# An antibody Fv on a YCII-related protein

The starting design is an antibody Fv that lays CDR-H3 along a helix of a YCII-related domain-containing protein from Paraburkholderia, with its light chain on a neighboring edge. Every structure here is computed, and every gain or loss in binding is a prediction, not a measurement.

Target: MNQHQDVLTDDENELALRERLARQQFYICFTERTEREGDPMANLRPKMAEHLAWIAGLEHKGIAFAAGPFRDKNDPAYWNGDGMFILRAESREQAAEIADTCPFHKSGLRTYRIVPWWMNEGCVQLTVRLTERRIEVG

Starting design: VH: EVQLVESGGGLVQPGGSLRLSCAASGFTVKDHTIHWVRQAPGKGLEWVGALNVGGDTEYNSNLKSRFTISRDTSKNTVYLQMNSLRAEDTAVYYCARQPPRSRDFPKDYWGQGTLVTVSS VL: DIQMTQSPSSLSASVGDRVTITCRASESIFFSLSWYQQKPGKAPKLLIYNAAGLQSGVPSRFSGSGSGTDFTLTISSLQPEDFATYYCKQWLGDPLTFGQGTKVEIK

Folding the sequences together gives this model.
Amino acid sequence: MNQHQDVLTDDENELALRERLARQQFYICFTERTEREGDPMANLRPKMAEHLAWIAGLEHKGIAFAAGPFRDKNDPAYWNGDGMFILRAESREQAAEIADTCPFHKSGLRTYRIVPWWMNEGCVQLTVRLTERRIEVG
Amino acid sequence: EVQLVESGGGLVQPGGSLRLSCAASGFTVKDHTIHWVRQAPGKGLEWVGALNVGGDTEYNSNLKSRFTISRDTSKNTVYLQMNSLRAEDTAVYYCARQPPRSRDFPKDYWGQGTLVTVSS
Amino acid sequence: DIQMTQSPSSLSASVGDRVTITCRASESIFFSLSWYQQKPGKAPKLLIYNAAGLQSGVPSRFSGSGSGTDFTLTISSLQPEDFATYYCKQWLGDPLTFGQGTKVEIK
Repeated sequence: MNQHQDVLTDDENELALRERLARQQFYICFTERTEREGDPMANLRPKMAEHLAWIAGLEHKGIAFAAGPFRDKNDPAYWNGDGMFILRAESREQAAEIADTCPFHKSGLRTYRIVPWWMNEGCVQLTVRLTERRIEVG
Repeated sequence: EVQLVESGGGLVQPGGSLRLSCAASGFTVKDHTIHWVRQAPGKGLEWVGALNVGGDTEYNSNLKSRFTISRDTSKNTVYLQMNSLRAEDTAVYYCARQPPRSRDFPKDYWGQGTLVTVSS
Repeated sequence: DIQMTQSPSSLSASVGDRVTITCRASESIFFSLSWYQQKPGKAPKLLIYNAAGLQSGVPSRFSGSGSGTDFTLTISSLQPEDFATYYCKQWLGDPLTFGQGTKVEIK
């Protein structure tokens, strides 16, 4: 039972919940392969290694919050060459300038759109196992 | 409104030096890639070089030893330093901010150009 | 250097004609090609990016196609304001390079 519902009206509960939203500003780069026919891996292969190094570099610098392909573990054929990056940037235009440095976008093997996005909710669970000296992220 | 204005062109003798300015308004130059492109009279376009968002420079390899691109962020201005000028460097020099390669950002921006004439 | 070769170097056409300009790269540039229009005394204007992407504000009679080494700019129905010189540019490799230009004259 939500504690706010026990104390406040439904309208007051909604307002209180909305006021707690994190509103962290991100920019989602939706990216899609230019050639829509054929095997997506074959289309993207010429620049795949450069792309993987590029996105890892952005992750290391804290610019890329998250990134990945649109895949379904239960359907290997689901992936059509498309994915997204979630970027920290000062503006939608700066996010596009960052995205332009992607080897797929530079070569035109992919095109992209930038969508501003507030991350309001999220949960990261950390499990520390003392005898193993490991942190598990979930 | 976004504007780019080149200045500093003029007549210079072979072997001389000249510094071109590209004054920007309506945006912050350090947040964008700025290109220099030149066009000899009656000829086509030739890329000179660029100053990238991160501050790195790239040059046409045929010009790299003689030309340097820099910026002054306090003046919101990009510079092209040209040394050891030759007659073939005679051209109109443009600075440009090309849009990101995205359907979301439709405009390229170019200055009006400044003429450099290398002649004795 | 990646050389860009345009053809033809000039052409004359009538209003309403379909005009085709080609650009060939000396090595594969995938889709990393732009087309520009330049009118006399003016700076170039971007028409097409990534081989086929139409820049906002550019009339739909302009289209681009191709990948790899062979690219085409098409004007489906030539208008009087399309008198200009057209350039392709690759931006995959250093240095970035332009084609030599194609001058389109209206009869």

Numbering is sequential along each chain. Binder residues carry VH or VL, and unprefixed residues belong to the target. VH F105 rests against R92, E93 and A96, while VH R97 and VH D104 form salt bridges with E93 and R92. VH R101 reaches D100 and K106, and the light chain gathers around S107. Each design is built on and compared with the incumbent, the best so far.

## CDR-H2 and the light-chain edge

The first design is VH G54L + VL G93A, replacing glycines that make no steady contact. It ranks better and becomes the incumbent. VH L54 now lies against L58 and T101, and VL A93 against S107, although CDR-H3 loses hydrogen bonds to the backbone of Y112 and I114. Added nonpolar contact probably helps, but neither change can be credited alone.

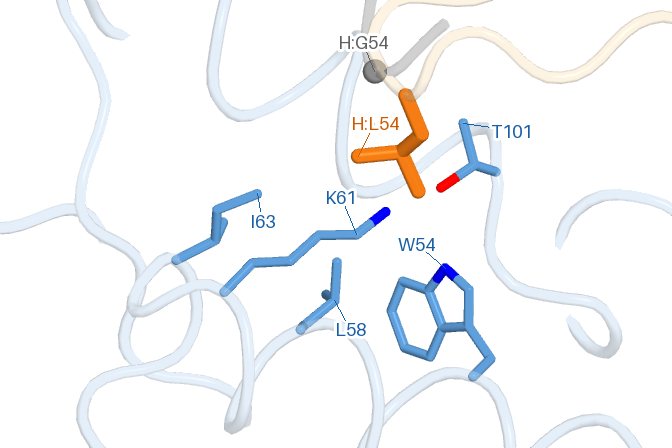
VH G54L near L58, I63 and T101, with the old residue in gray, the new in orange and the target in blue. Dashes in these pictures mark polar contacts in a single prediction; the text goes by what most predictions agree on, which may be fewer bonds.

VL F30W enlarges a ring that now leans on T34. The ranking is essentially unchanged, and the incumbent stays. Tryptophan reaches E35 as well, but extra surface against this polar patch seems to be worth little.

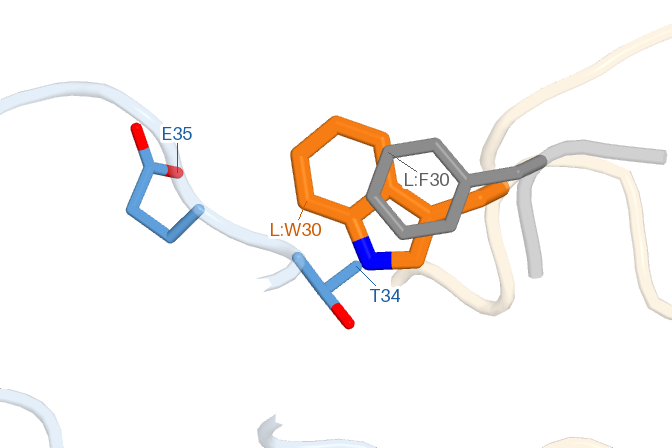
VL F30W beside T34 and E35.

## The CDR-H3 loop

VH F105D + VL A93G removes the ring lying across R92, E93 and A96, and the methyl group touching S107. This design ranks far worse. No reliable pose emerges, so any explanation is tentative: aspartate gives up a broad packing surface and would bring negative charge close to E93.

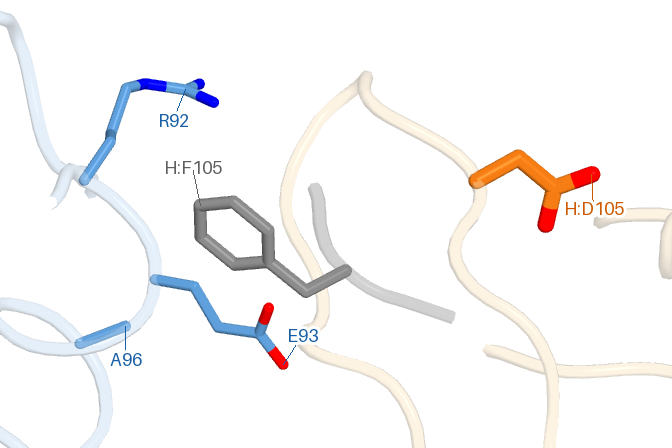
VH F105D with R92, E93 and A96.

In VH Q98E + VH R101G, the glutamine only grazes E97, while the arginine lies against D100 and K106 and hydrogen-bonds to D100 through its backbone. The pair is predicted to destabilize the complex greatly, and the pose becomes uncertain. Lost arginine packing, a floppier loop and a new acid near E97 could all contribute.

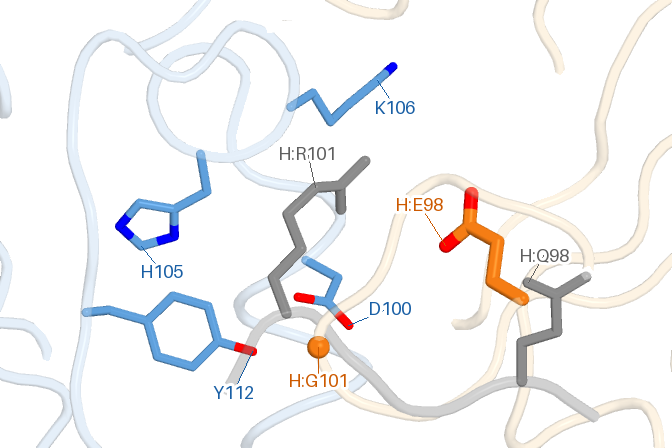
VH Q98E + VH R101G with D100, H105, K106 and Y112.

## The light-chain loops and the heavy-chain flank

VL F30V + VL L92V + VL A93G trims side chains that touch T34, G108 and S107, respectively. The result ranks better, and all three changes carry forward. VL V30 meets G108, VL V92 meets S107, and VL G93 has no steady partner. Across the interface, VH D56 gains a salt bridge with K61, suggesting that a smaller light-chain surface lets the Fv settle differently.

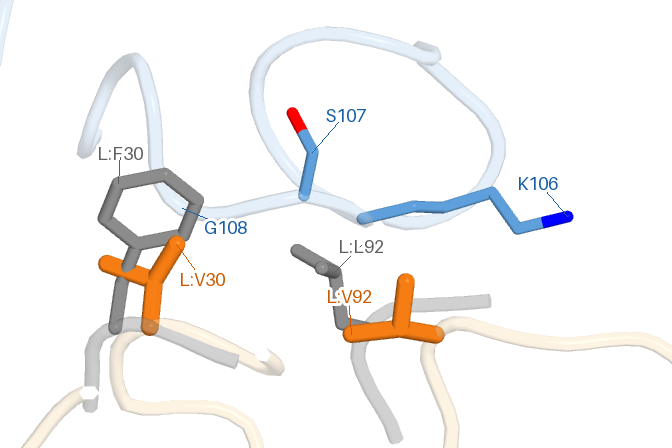
VL F30V + VL L92V near K106, S107 and G108.

Next comes VH H32K + VH S102H + VH F105M. The histidine touches E93 and hydrogen-bonds to E97, the serine sits against Y112, and the phenylalanine covers R92, E93 and A96. The design ranks far worse. VH M105 keeps the ring's partners and VH H102 gains others, including R92 and I114, but VH K32 lacks the hydrogen bond and the salt bridge from VH R97 to E93 disappears. Wider contact apparently fails to repay the lost polar pairings.

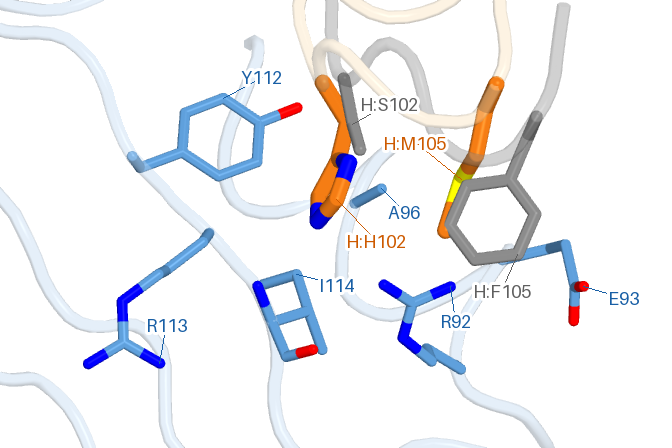
VH S102H + VH F105M among R92, E93, A96, Y112, R113 and I114.

VL V92L restores leucine where valine touches S107. It ranks worse, so valine stays. Leucine adds contact with G108, but the salt bridge from VH D56 to K61 is lost, perhaps because the longer side chain shifts the whole Fv.

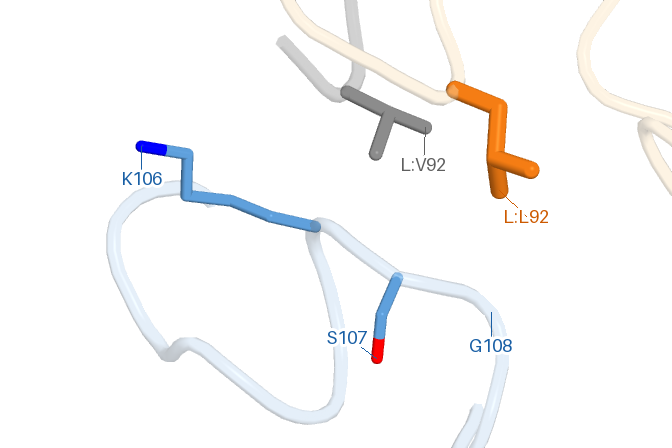
VL V92L next to K106, S107 and G108.

## CDR-H2 and the helix face

VH N52Y replaces an asparagine that just brushes T101. The change is predicted to destabilize the complex and is dropped. The ring finds no steady partner, and VH D56 again loses K61, which may account for the cost.

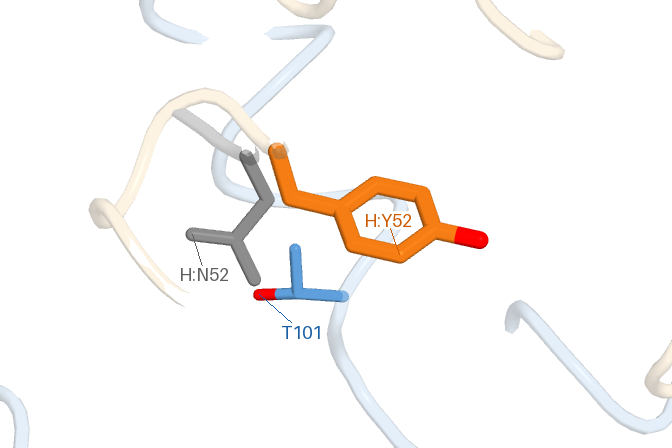
VH N52Y near T101.

VH V53K + VH L54P alters a valine lying on Q94, E97 and I98 and a leucine lying on L58, I98 and T101. The design ranks far worse and yields no dependable pose. Lysine may suit the greasy surface of I98 poorly, while proline shortens the side chain and constrains the loop.

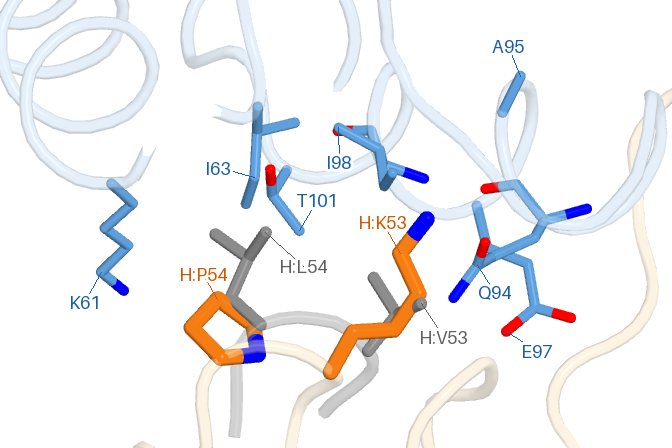
VH V53K + VH L54P with Q94, E97, I98 and T101.

VH N52Y + VL V92L combines earlier changes at the residues that graze T101 and touch S107. Together they are predicted to stabilize the complex, giving a new incumbent. VH Y52 now lies across D100, T101 and K106, VH D56 forms a salt bridge with K106, and VL L92 rests on G108. Since each change ranks worse alone, the pair probably favors a shifted seating in which the ring can reach the helix.

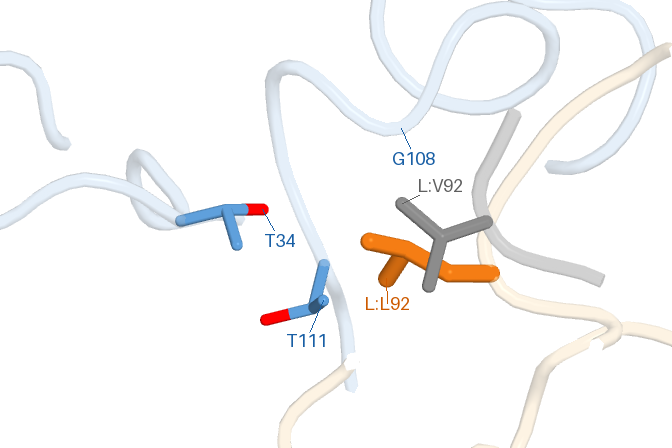
VL V92L near T34, G108 and T111.

In VH V53I + VH D56K, the valine contacts E97 and I98, and the aspartate touches T101 and pairs with K106. This ranks far worse. Isoleucine keeps the valine's partners and adds Q94, whereas the lysine has no steady contact. Reversing the charge opposite K106 is the likelier cause, though it is not tested alone.

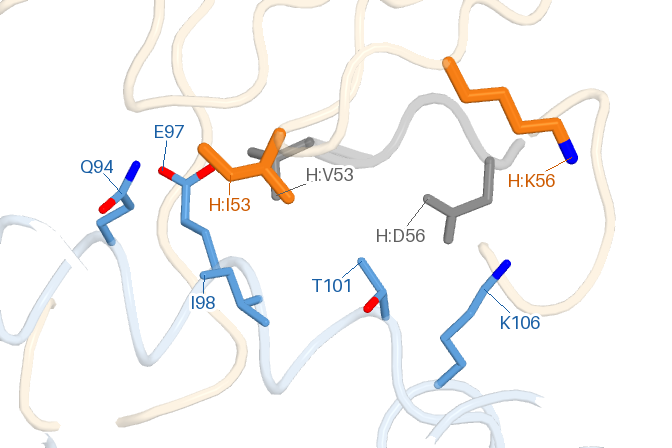
VH V53I + VH D56K with Q94, E97, I98, T101 and K106.

## In and around CDR-H3

VH Q98M replaces the glutamine at the fringe of E97. It ranks better and is kept. Methionine makes no steady target contact, but VH R101 gains packing against H105. The contacts do not settle the cause, which may be an indirect effect on loop shape.

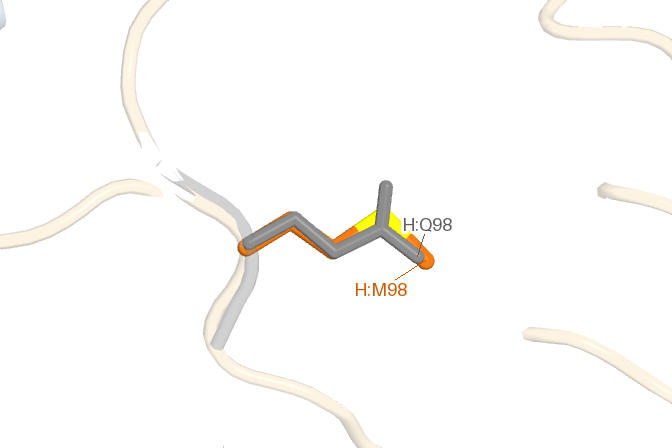
VH Q98M, with no target residue close enough to be drawn.

VH D31R + VH S102L exchanges an aspartate that skims E97 and the serine that touches Y112 and hydrogen-bonds to it through its backbone. A large destabilization is predicted. The arginine pairs with E90 and the leucine spreads over A96, Y112, R113 and I114, yet that hydrogen bond is gone and VH R101 loses H105 and K106. As with histidine earlier, bulk at VH position 102 may disturb the loop's fit.

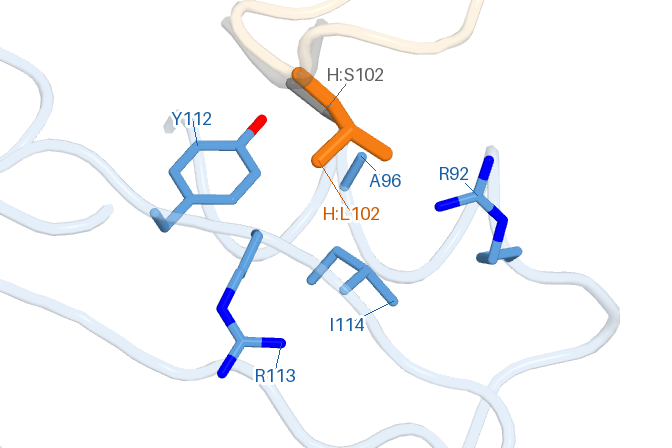
VH S102L among R92, A96, Y112, R113 and I114.

VH Y52G + VH F105I removes the ring over D100, T101 and K106 and the ring over R92, E93 and A96. The design ranks far worse. Neither replacement holds a steady contact, and VH R101 loses its hold on H105 and its hydrogen bond to Y112. Uncovering both stretches of helix is the probable reason.

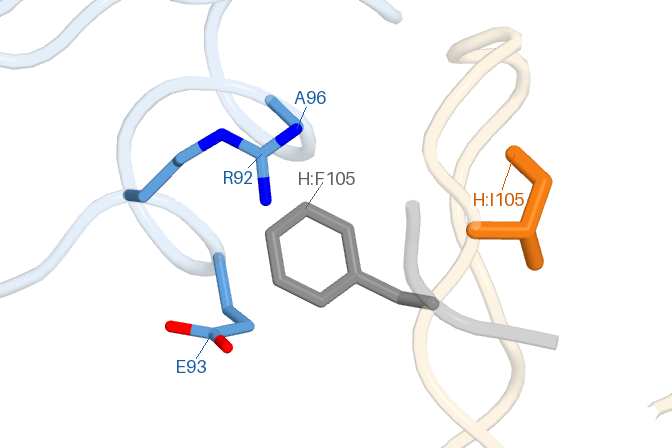
VH F105I beside R92, E93 and A96.

## What the predictions favor

The best design is the incumbent that gained VH Q98M. It carries VH N52Y + VH G54L + VH Q98M + VL F30V, ranks far better than the start, and has a confidently predicted interface.

Final design: VH: EVQLVESGGGLVQPGGSLRLSCAASGFTVKDHTIHWVRQAPGKGLEWVGALYVLGDTEYNSNLKSRFTISRDTSKNTVYLQMNSLRAEDTAVYYCARMPPRSRDFPKDYWGQGTLVTVSS VL: DIQMTQSPSSLSASVGDRVTITCRASESIVFSLSWYQQKPGKAPKLLIYNAAGLQSGVPSRFSGSGSGTDFTLTISSLQPEDFATYYCKQWLGDPLTFGQGTKVEIK

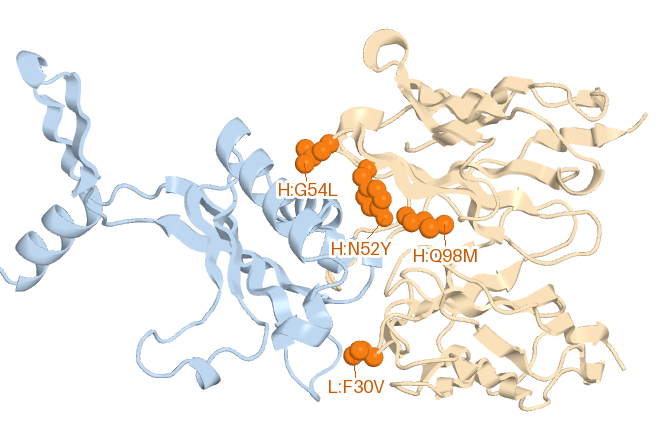
The final complex, with the target in pale blue, the binder in pale orange and the side chains that differ from the start as orange spheres.

The predictions favor broad side chains along the helix from R92 to T101: phenylalanine at VH 105, tyrosine at VH 52 when paired with VL L92, and aliphatic VH V53 and VH L54 around I98 and T101. Complementary charges frame this surface, with VH R97 opposite E93, VH D104 opposite R92, and VH D56 and VH E58 opposite K106.

In CDR-H3, they favor a long arginine at VH 101, a small serine at VH 102 beside Y112, and methionine over glutamine at VH 98. The light-chain edge accepts valine at VL 30, and tryptophan there offers no gain over phenylalanine.

Designs that replace VH F105, strip VH R101, enlarge VH S102, put lysine and proline at VH 53 and 54, or reverse the charge facing K106 all rank far worse. Each carries several changes, so these are features to avoid, with their individual costs unresolved.